The target is a DUF2164 domain-containing protein from Betaproteobacteria, and the binder is a small protein of 69 residues. Everything said here about structure and binding comes from computation; none of it was measured at the bench.

Target sequence: MTIQLAPAAQEAAIASLQRYFRENAEEPLGHLGARALLDYLLAEIGPSIYNQAVAEVQARMQQLVLDLDIDLHAEEFSYWTQPKGRRGKKA

Starting binder sequence: SRIEEMKSALRDLLSEMEEAAEEMKERIADAGGPDSVITIFYHAGVDDVLADYKAQVYAKLDELDELES

Predicted starting complex, target first:
């Protein structure tokens, strides 16, 4: 899978790489070199970071959706096991 | 009504999803810096998944609107 960054994110990433080299390397990194390095990082390391984010967000979103689904479906199938007059929400 | 309760719950879910995603993005930006390439890659993943889940919730809201008509 190849990550495609929005144009603003691409420019931010290039600027970030150039800044890192200014502060941490003996040789500055030009814009063309930073773009080439970004292409390498997107291809080589990007998928691992992106997939980590995807997995973490999916787990969180799935929990939120599951909580909603349980509330709605439990009410349908729990009618005979819940007190009349007051239908329980999450306890 | 039942439909109104479901729509309210789905709108709350949208808000919760946006807040959770922002918290996750802020945590990474705080830890690695907002300019870091790692943060930028992570944010792209968060945005993509959030957009997918939001689209699913909006589709359900549309179904509920149709039932009211």
């Amino acid at each position: 899978m190849t990550i495609q960054l929005a144009p603003a994110a691409q420019e931010a990433a290039i600027a970030s790489l150039q800044r890192y080299f200014r502060e941490n390397a003996e040789e500055p990194l030009g814009h063309l070199g930073a773009r080439a390095l970004l292409d390498y990082l997107l291809a080589e390391i990007g998928p691992s970071i992106y997939n980590q984010a995807v997995a973490e967000v999916q787990a969180r979103m799935q929990q939120l959706v599951l909580d909603l689904d349980i509330d709605l479906h439990a009410e349908e199938f729990s009618y005979w096991t819940q007190p009349k007059g007051r239908r329980g929400k999450k306890a | 009504s039942r439909i109104e309760e479901m729509k309210s719950a789905l709108r709350d879910l949208l808000s919760e999803m946006e807040e959770a995603a922002e918290e996750m993005k802020e945590r990474i930006a705080d830890a690695g810096g907002p300019d870091s390439v790692i943060t930028i890659f992570y944010h792209a993943g968060v945005d993509d998944v959030l957009a997918d889940y939001k689209a699913q919730v909006y589709a359900k809201l549309d179904e509920l609107d149709e039932l009211e008509s």

In its modelled pose, the starting design laid two helices against a largely helical, greasy face of the target. On binder helix 1, Leu13, Glu16 and Met17 met target Leu64, Met17 also reached target Met61, and Met24 lay against target Glu56, Val57 and Arg60. Binder helix 2 supplied the broadest contact, Phe41, which sat among target Leu5, Leu38, Leu41, Leu42, Gly46 and Ile49. Beside it, binder Ile40 covered target Ala12 and Ala13, while Tyr42 and Asp48 hydrogen-bonded to target Glu56 and Tyr50. In the loop between the helices, the backbone of binder Asp35 hydrogen-bonded to target Ser16. This design was the first baseline.

### Mutant 1: p.Asp12Gly

The mutation p.Asp12Gly, on binder helix 1, brought no predicted change, and the baseline stayed as it was. Neither the aspartate nor the glycine had a steady contact with the target. The lost charge was probably too far from the interface to matter.

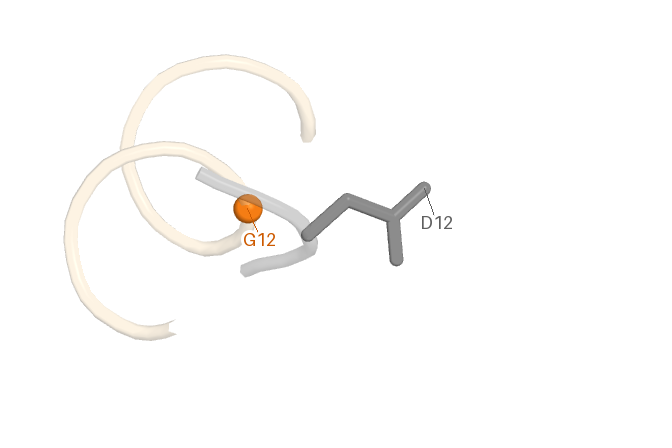
Close-up of p.Asp12Gly, with the old side chain in gray and the new residue in orange; no target residue (blue) is close enough to be drawn. These views use one predicted model apiece and draw its polar contacts as dashes; some don't hold up in repeat predictions, and the text doesn't count them.

### Mutant 2: p.Met24Phe

With p.Met24Phe, on helix 1, came a predicted gain, and this mutant became the baseline. Phenylalanine touched the same target residues as methionine had: Glu56, Val57 and Arg60. Elsewhere, binder Met17 lost its contact with target Leu64. As the local contacts were unchanged in kind, the likeliest reason is that an aromatic ring fills this spot better than a flexible chain.

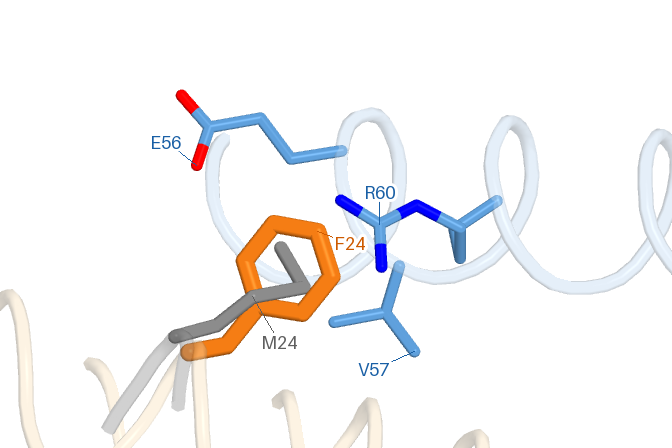
Close-up of p.Met24Phe with target Glu56, Val57 and Arg60.

### Mutant 3: p.Ala9Glu + p.Glu23Pro + p.Tyr42Glu + p.Asp48Glu

Two mutations on helix 1, p.Ala9Glu and p.Glu23Pro, were joined by two on helix 2, p.Tyr42Glu and p.Asp48Glu; the result was a large predicted loss, and the baseline was kept. Before, binder Glu23 had a salt bridge with target Arg60, Tyr42 lay against target Ile49 and Ala53 and hydrogen-bonded to Glu56, and Asp48 hydrogen-bonded to Tyr50. Ala9 was only near target Leu68. The mutant had no reliable predicted placement, so its new contacts cannot be read. Setting Glu42 near the like-charged target Glu56 may have contributed, but the four effects cannot be separated.

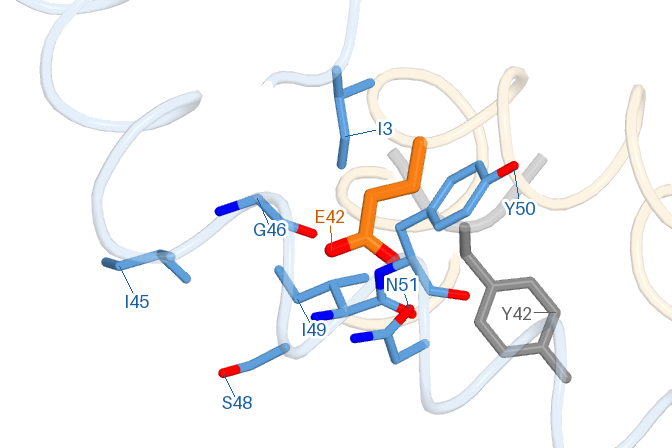
Close-up of p.Tyr42Glu, laid onto the earlier design's pose, with target Ile3, Ile45, Gly46, Ser48, Ile49, Tyr50 and Asn51.

### Mutant 4: p.Met17Leu

On helix 1, p.Met17Leu left the prediction level with the baseline, which was retained. Both side chains rested on target Met61, and binder Leu50 gained a contact with that same residue. One greasy side chain of similar size had replaced another, which probably explains the small effect.

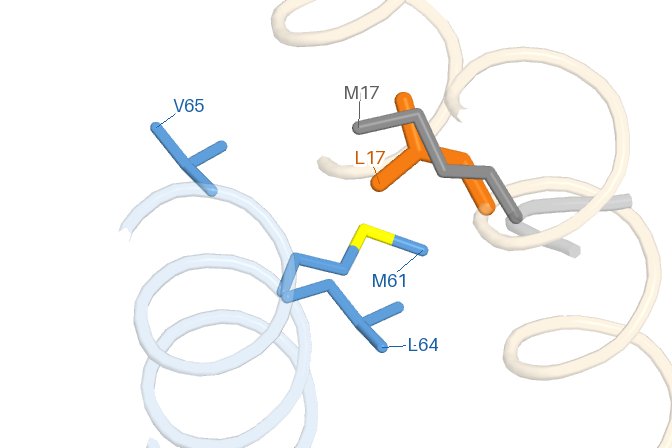
Close-up of p.Met17Leu with target Met61, Leu64 and Val65.

### Mutant 5: p.Ala20Asp

The mutation p.Ala20Asp, also on helix 1, gave a predicted loss, so the baseline did not move. Alanine had only brushed target Arg60 and Met61, whereas aspartate formed a salt bridge with Arg60. On paper that is an added attraction. Perhaps placing a charge so close to greasy Met61 cost more than the salt bridge returned.

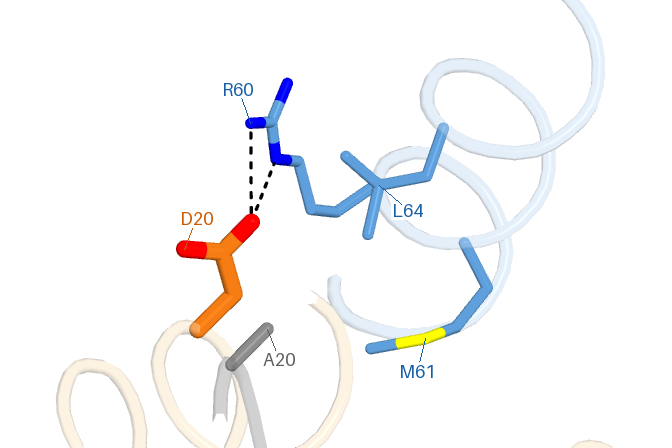
Close-up of p.Ala20Asp with target Arg60, Met61 and Leu64.

### Mutant 6: p.Arg2Lys

Near the start of helix 1, p.Arg2Lys made no predicted difference, and the baseline stood. Arginine had been loosely near target Leu72 and Glu75; lysine stayed loosely near Glu75. The positive charge was preserved and the contact was marginal in both cases, so little was likely to shift.

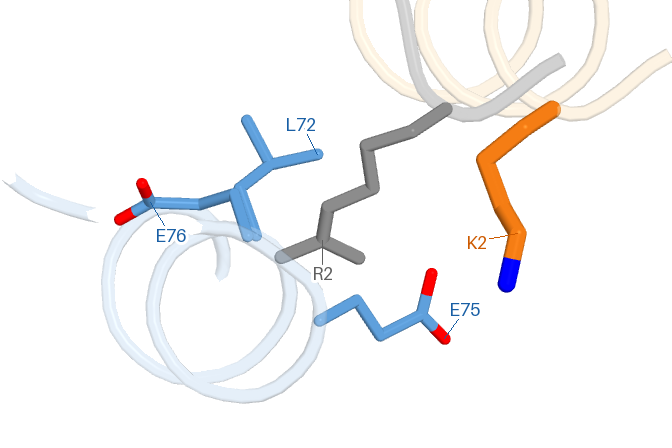
Close-up of p.Arg2Lys with target Leu72, Glu75 and Glu76.

### Mutant 7: p.Asp35Glu + p.Tyr42Asn + p.Val49Ile + p.Tyr53Lys

One loop mutation, p.Asp35Glu, was combined with p.Tyr42Asn, p.Val49Ile and p.Tyr53Lys on helix 2, and a large predicted loss followed; the baseline was unchanged. In it, binder Asp35 bonded to target Ser16 through its backbone and formed a salt bridge with Arg19. Tyr42 held target Glu56, Val49 lay on Val54, Val57 and Gln58, and Tyr53 covered Met61. No trustworthy pose emerged for the mutant. A lysine charge facing Met61 is one plausible cost, though nothing here isolates it from the other three.

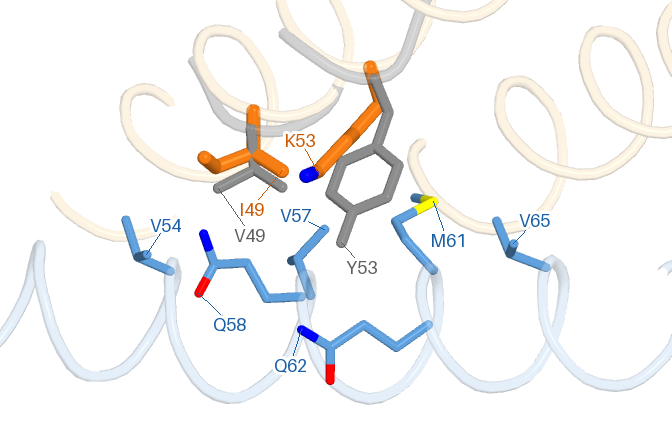
Close-up of p.Val49Ile and p.Tyr53Lys, laid onto the earlier design's pose, with target Val54, Val57, Gln58, Met61, Gln62 and Val65.

### Mutant 8: p.Met17Leu + p.Phe24Tyr + p.Glu26Gln + p.Arg27Lys

All four mutations, p.Met17Leu, p.Phe24Tyr, p.Glu26Gln and p.Arg27Lys, lay on helix 1, and together they produced a predicted gain that made this mutant the new baseline. Tyr24 kept the phenylalanine's contacts with target Glu56, Val57 and Arg60. Leu17 still met Met61, and residue 26 touched nothing steadily before or after. Arg27 had a salt bridge with target Glu56 that Lys27 did not keep. Binder Leu50 gained Met61, and Tyr53 gained Gln62. Since p.Met17Leu alone had changed nothing, the gain probably needed at least one of the other three; which one is unknown.

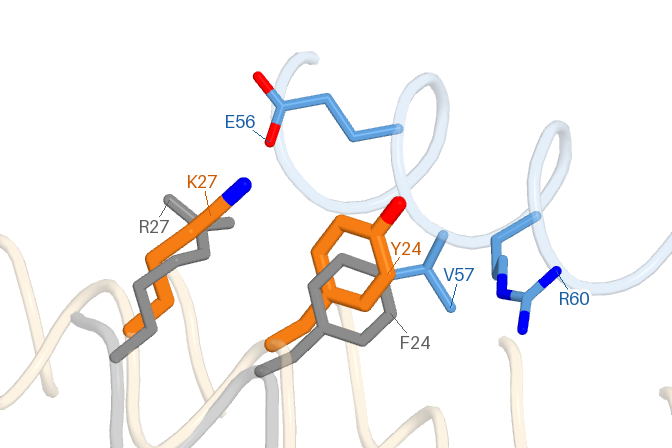
Close-up of p.Phe24Tyr and p.Arg27Lys with target Glu56, Val57 and Arg60.

### Mutant 9: p.Leu17Asn

Here p.Leu17Asn, on helix 1, caused a large predicted loss, and the baseline held. Asparagine still touched target Met61, but binder Tyr53 lost its contacts with target Gln62 and Val65, while Leu13 gained Val65. The polar side chain was probably a poor match for this greasy surface.

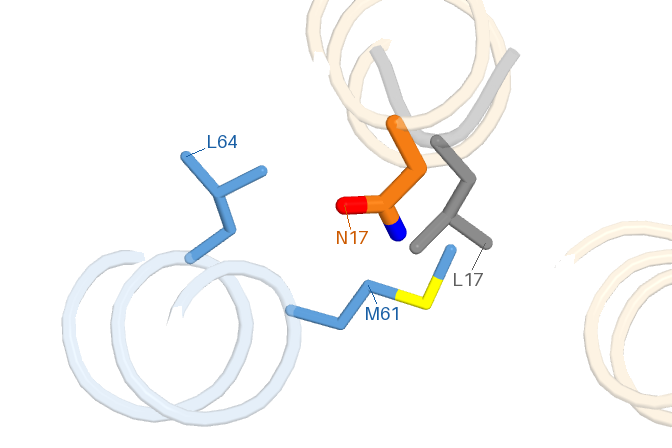
Close-up of p.Leu17Asn with target Met61 and Leu64.

### Mutant 10: p.Glu16Trp

A predicted loss came from p.Glu16Trp on helix 1, leaving the baseline in place. Glutamate had only grazed target Leu64; tryptophan covered both Leu64 and Leu68. Binder Ala9 also gained Leu68, and Leu13 gained Val65. More greasy contact did not mean a better prediction, and the contacts do not show why.

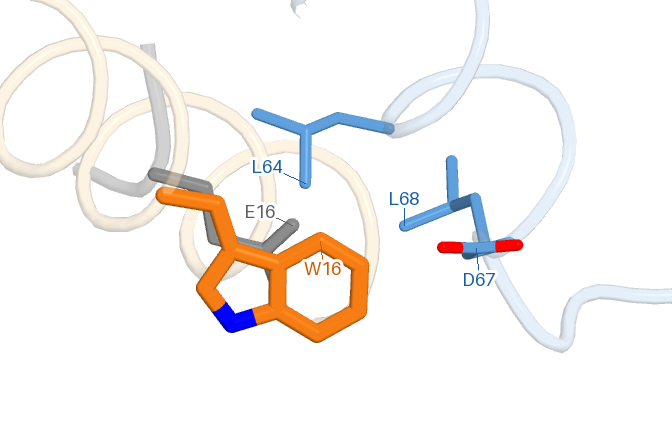
Close-up of p.Glu16Trp with target Leu64, Asp67 and Leu68.

### Mutant 11: p.Asp35Gln

In the loop, p.Asp35Gln led to a predicted loss, and the baseline remained. Aspartate's backbone hydrogen bond to target Ser16 and its salt bridge with Arg19 both vanished, and glutamine found no steady partner. Nearby, binder Val37 lost target Leu17, and Ile40 lost Ala12 and Ala13. Glutamine has no charge to offer Arg19, which likely accounts for part of the loss.

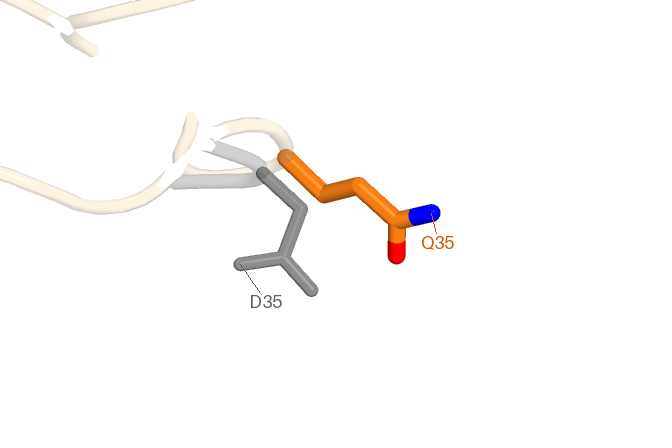
Close-up of p.Asp35Gln, with the old binder laid onto the new pose; no target residue is close enough to be drawn.

### Mutant 12: p.Asp35Tyr

At the same loop position, p.Asp35Tyr was again a predicted loss, and the baseline was not replaced. Tyrosine made no steady contact, and the links to target Ser16 and Arg19 disappeared. Binder Phe41 gained target Ile3 but gave up Leu5 and Leu38, Ile40 lost Ala12, and Tyr42 gained a packing contact with Glu56. As with glutamine, the missing negative charge is a probable factor.

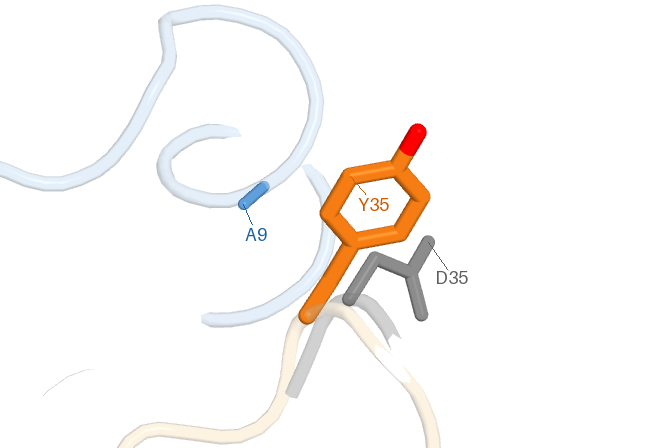
Close-up of p.Asp35Tyr, with the old binder laid onto the new pose, and target Ala9.

### Mutant 13: p.Glu16Pro

Back on helix 1, p.Glu16Pro scarcely altered the prediction, and the baseline was kept. Proline sat against target Leu64, where glutamate had only grazed it, and binder Glu23 gained a salt bridge with Arg60. The charge of Glu16 had no steady partner on the target, so losing it was probably cheap.

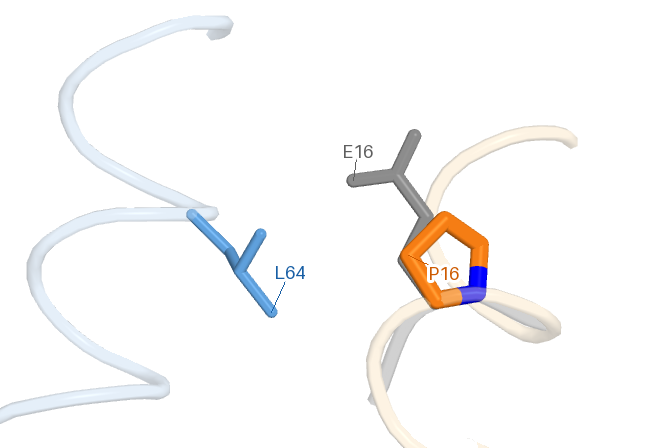
Close-up of p.Glu16Pro with target Leu64.

### Mutant 14: p.Leu10Ile + p.Leu13Arg + p.Ala44Ile + p.Tyr53Thr

Helix 1 carried p.Leu10Ile and p.Leu13Arg, helix 2 carried p.Ala44Ile and p.Tyr53Thr, and the combination was a large predicted loss; the baseline stayed. Binder Leu13 had rested on target Leu64 and Leu68, with Leu10 at the edge of Leu68. Ala44 met Tyr50, and Tyr53 spanned Gln58, Met61, Gln62 and Val65. The model could not place the mutant dependably. A charged arginine among target leucines is a likely contributor, but its share is unknown.

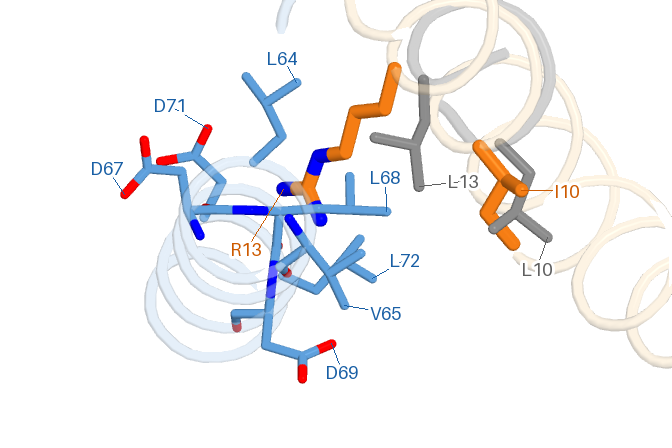
Close-up of p.Leu13Arg and p.Leu10Ile, laid onto the earlier design's pose, with target Leu64, Val65, Asp67, Leu68, Asp69, Asp71 and Leu72.

### Mutant 15: p.Leu17Met

Restoring the original residue on helix 1, p.Leu17Met yielded neither predicted gain nor loss, and the baseline kept its leucine. Methionine also touched target Met61, although binder Leu50 lost Met61 and Tyr53 lost Gln62. The two greasy side chains again looked interchangeable.

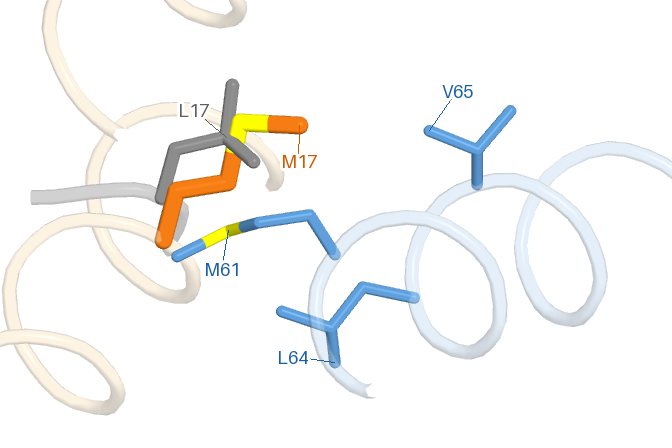
Close-up of p.Leu17Met with target Met61, Leu64 and Val65.

### Mutant 16: p.Gly32Glu

The mutation p.Gly32Glu, at the far end of helix 1, delivered a predicted gain and was carried forward as the baseline. Neither residue touched the target steadily. Contacts shifted elsewhere: binder Leu13 gained target Met61, and Leu17 gained Val57 and Arg60, while Val49 lost Gln58, Leu50 lost Met61 and Tyr53 lost Gln62. That mixed exchange does not clearly explain the gain.

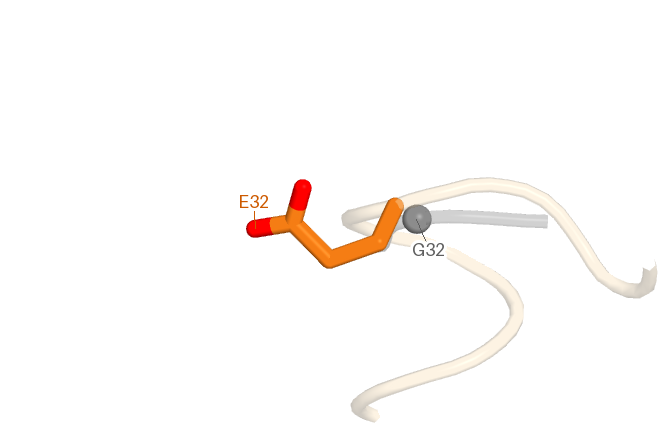
Close-up of p.Gly32Glu; no target residue is close enough to be drawn.

### Mutant 17: p.Leu13Asp + p.Ile40Val + p.Val46Ile + p.Glu63Asp

With p.Leu13Asp on helix 1 and p.Ile40Val, p.Val46Ile and p.Glu63Asp on helix 2, the prediction fell sharply, a large loss that left the baseline untouched. Binder Leu13 had been surrounded by target Met61, Leu64, Val65 and Leu68. Ile40 covered Ala12 and Ala13, Val46 met Val57, and Glu63 had no steady contact. No dependable pose was found. A charge in Leu13's greasy surroundings probably hurt, though the other mutations may have added to the loss.

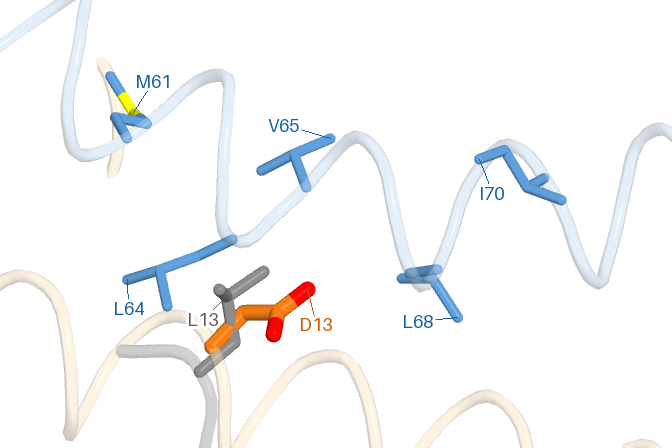
Close-up of p.Leu13Asp with target Met61, Leu64, Val65, Leu68 and Ile70.

### Mutant 18: p.Ala20His + p.Ile38Gln + p.Lys60Arg + p.Glu63Ala

On helix 1, p.Ala20His was paired with p.Ile38Gln, p.Lys60Arg and p.Glu63Ala on helix 2; the outcome was a large predicted loss, and the baseline stood. His20 hydrogen-bonded to target Arg60 and also met Leu64. Gln38 still touched Ile49, as isoleucine had, and residues 60 and 63 had no steady contact in either version. Binder Tyr42 gained Gln52, and Tyr53 lost Val57. Polar Gln38 against greasy Ile49 may be part of the cost, but the mutations were not tested apart.

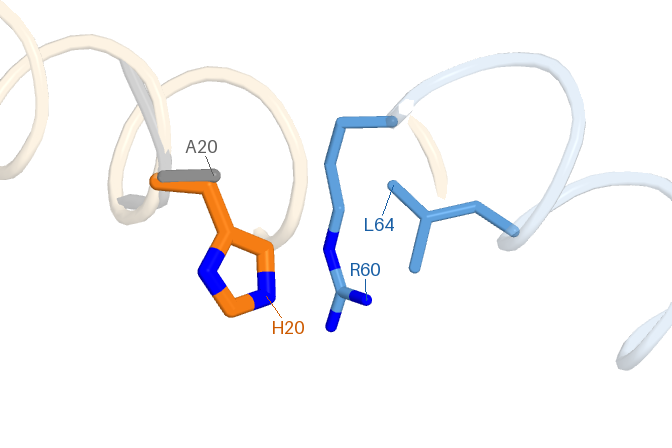
Close-up of p.Ala20His with target Arg60 and Leu64.

### The final design

The best design overall was mutant 16. Relative to the start it carried p.Met17Leu + p.Met24Tyr + p.Glu26Gln + p.Arg27Lys + p.Gly32Glu, and it showed a large predicted gain, with a confidently modelled interface.

Final binder sequence: SRIEEMKSALRDLLSELEEAAEEYKQKIADAEGPDSVITIFYHAGVDDVLADYKAQVYAKLDELDELES

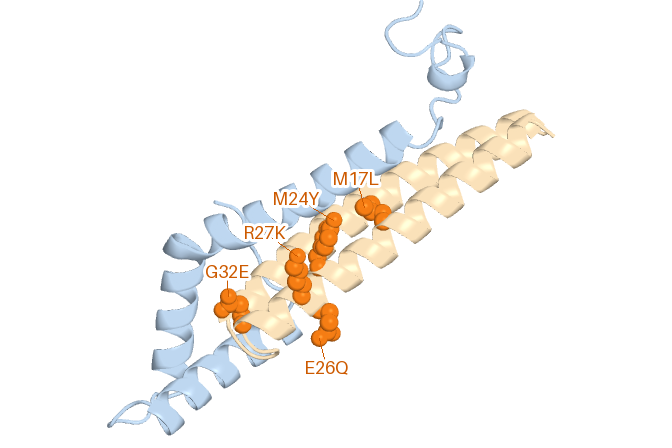
The whole final complex, with the target in pale blue, the binder in pale orange, and the side chains that differ from the start as orange spheres.

### What this target wants from a binder

The predictions favor a greasy stripe along binder helix 1, facing target Met61, Leu64, Val65 and Leu68. Position 17 gives the clearest evidence: leucine and methionine were equivalent, while asparagine alone brought a large predicted loss. Leucine at position 13 fits the same pattern, but arginine and aspartate were tried there only alongside other mutations.

Position 24, beside target Glu56, Val57 and Arg60, favors an aromatic side chain. Phenylalanine improved on methionine by itself; tyrosine arrived within a successful group, so its advantage over phenylalanine is unproven. Position 20 appears to want something small. Aspartate lowered the prediction despite a new salt bridge, and histidine was part of a losing group despite a new hydrogen bond.

In the loop, aspartate at position 35 is worth keeping for its links to target Ser16 and Arg19. Glutamine and tyrosine each lost both links, and glutamate was tested only within a losing group. On helix 2, Phe41 fills the broad greasy pocket but was never varied. Tyr42, Asp48 and Tyr53 also make substantial contacts, yet they changed only in groups, so keeping them is a cautious choice, not a tested rule.

What the predictions advise against is a polar side chain at position 17, and probably charges at position 13. They also warn against judging a mutation by added contacts alone: tryptophan at position 16 touched more of the target and still lost, while glutamate at position 32 touched nothing steadily and gained.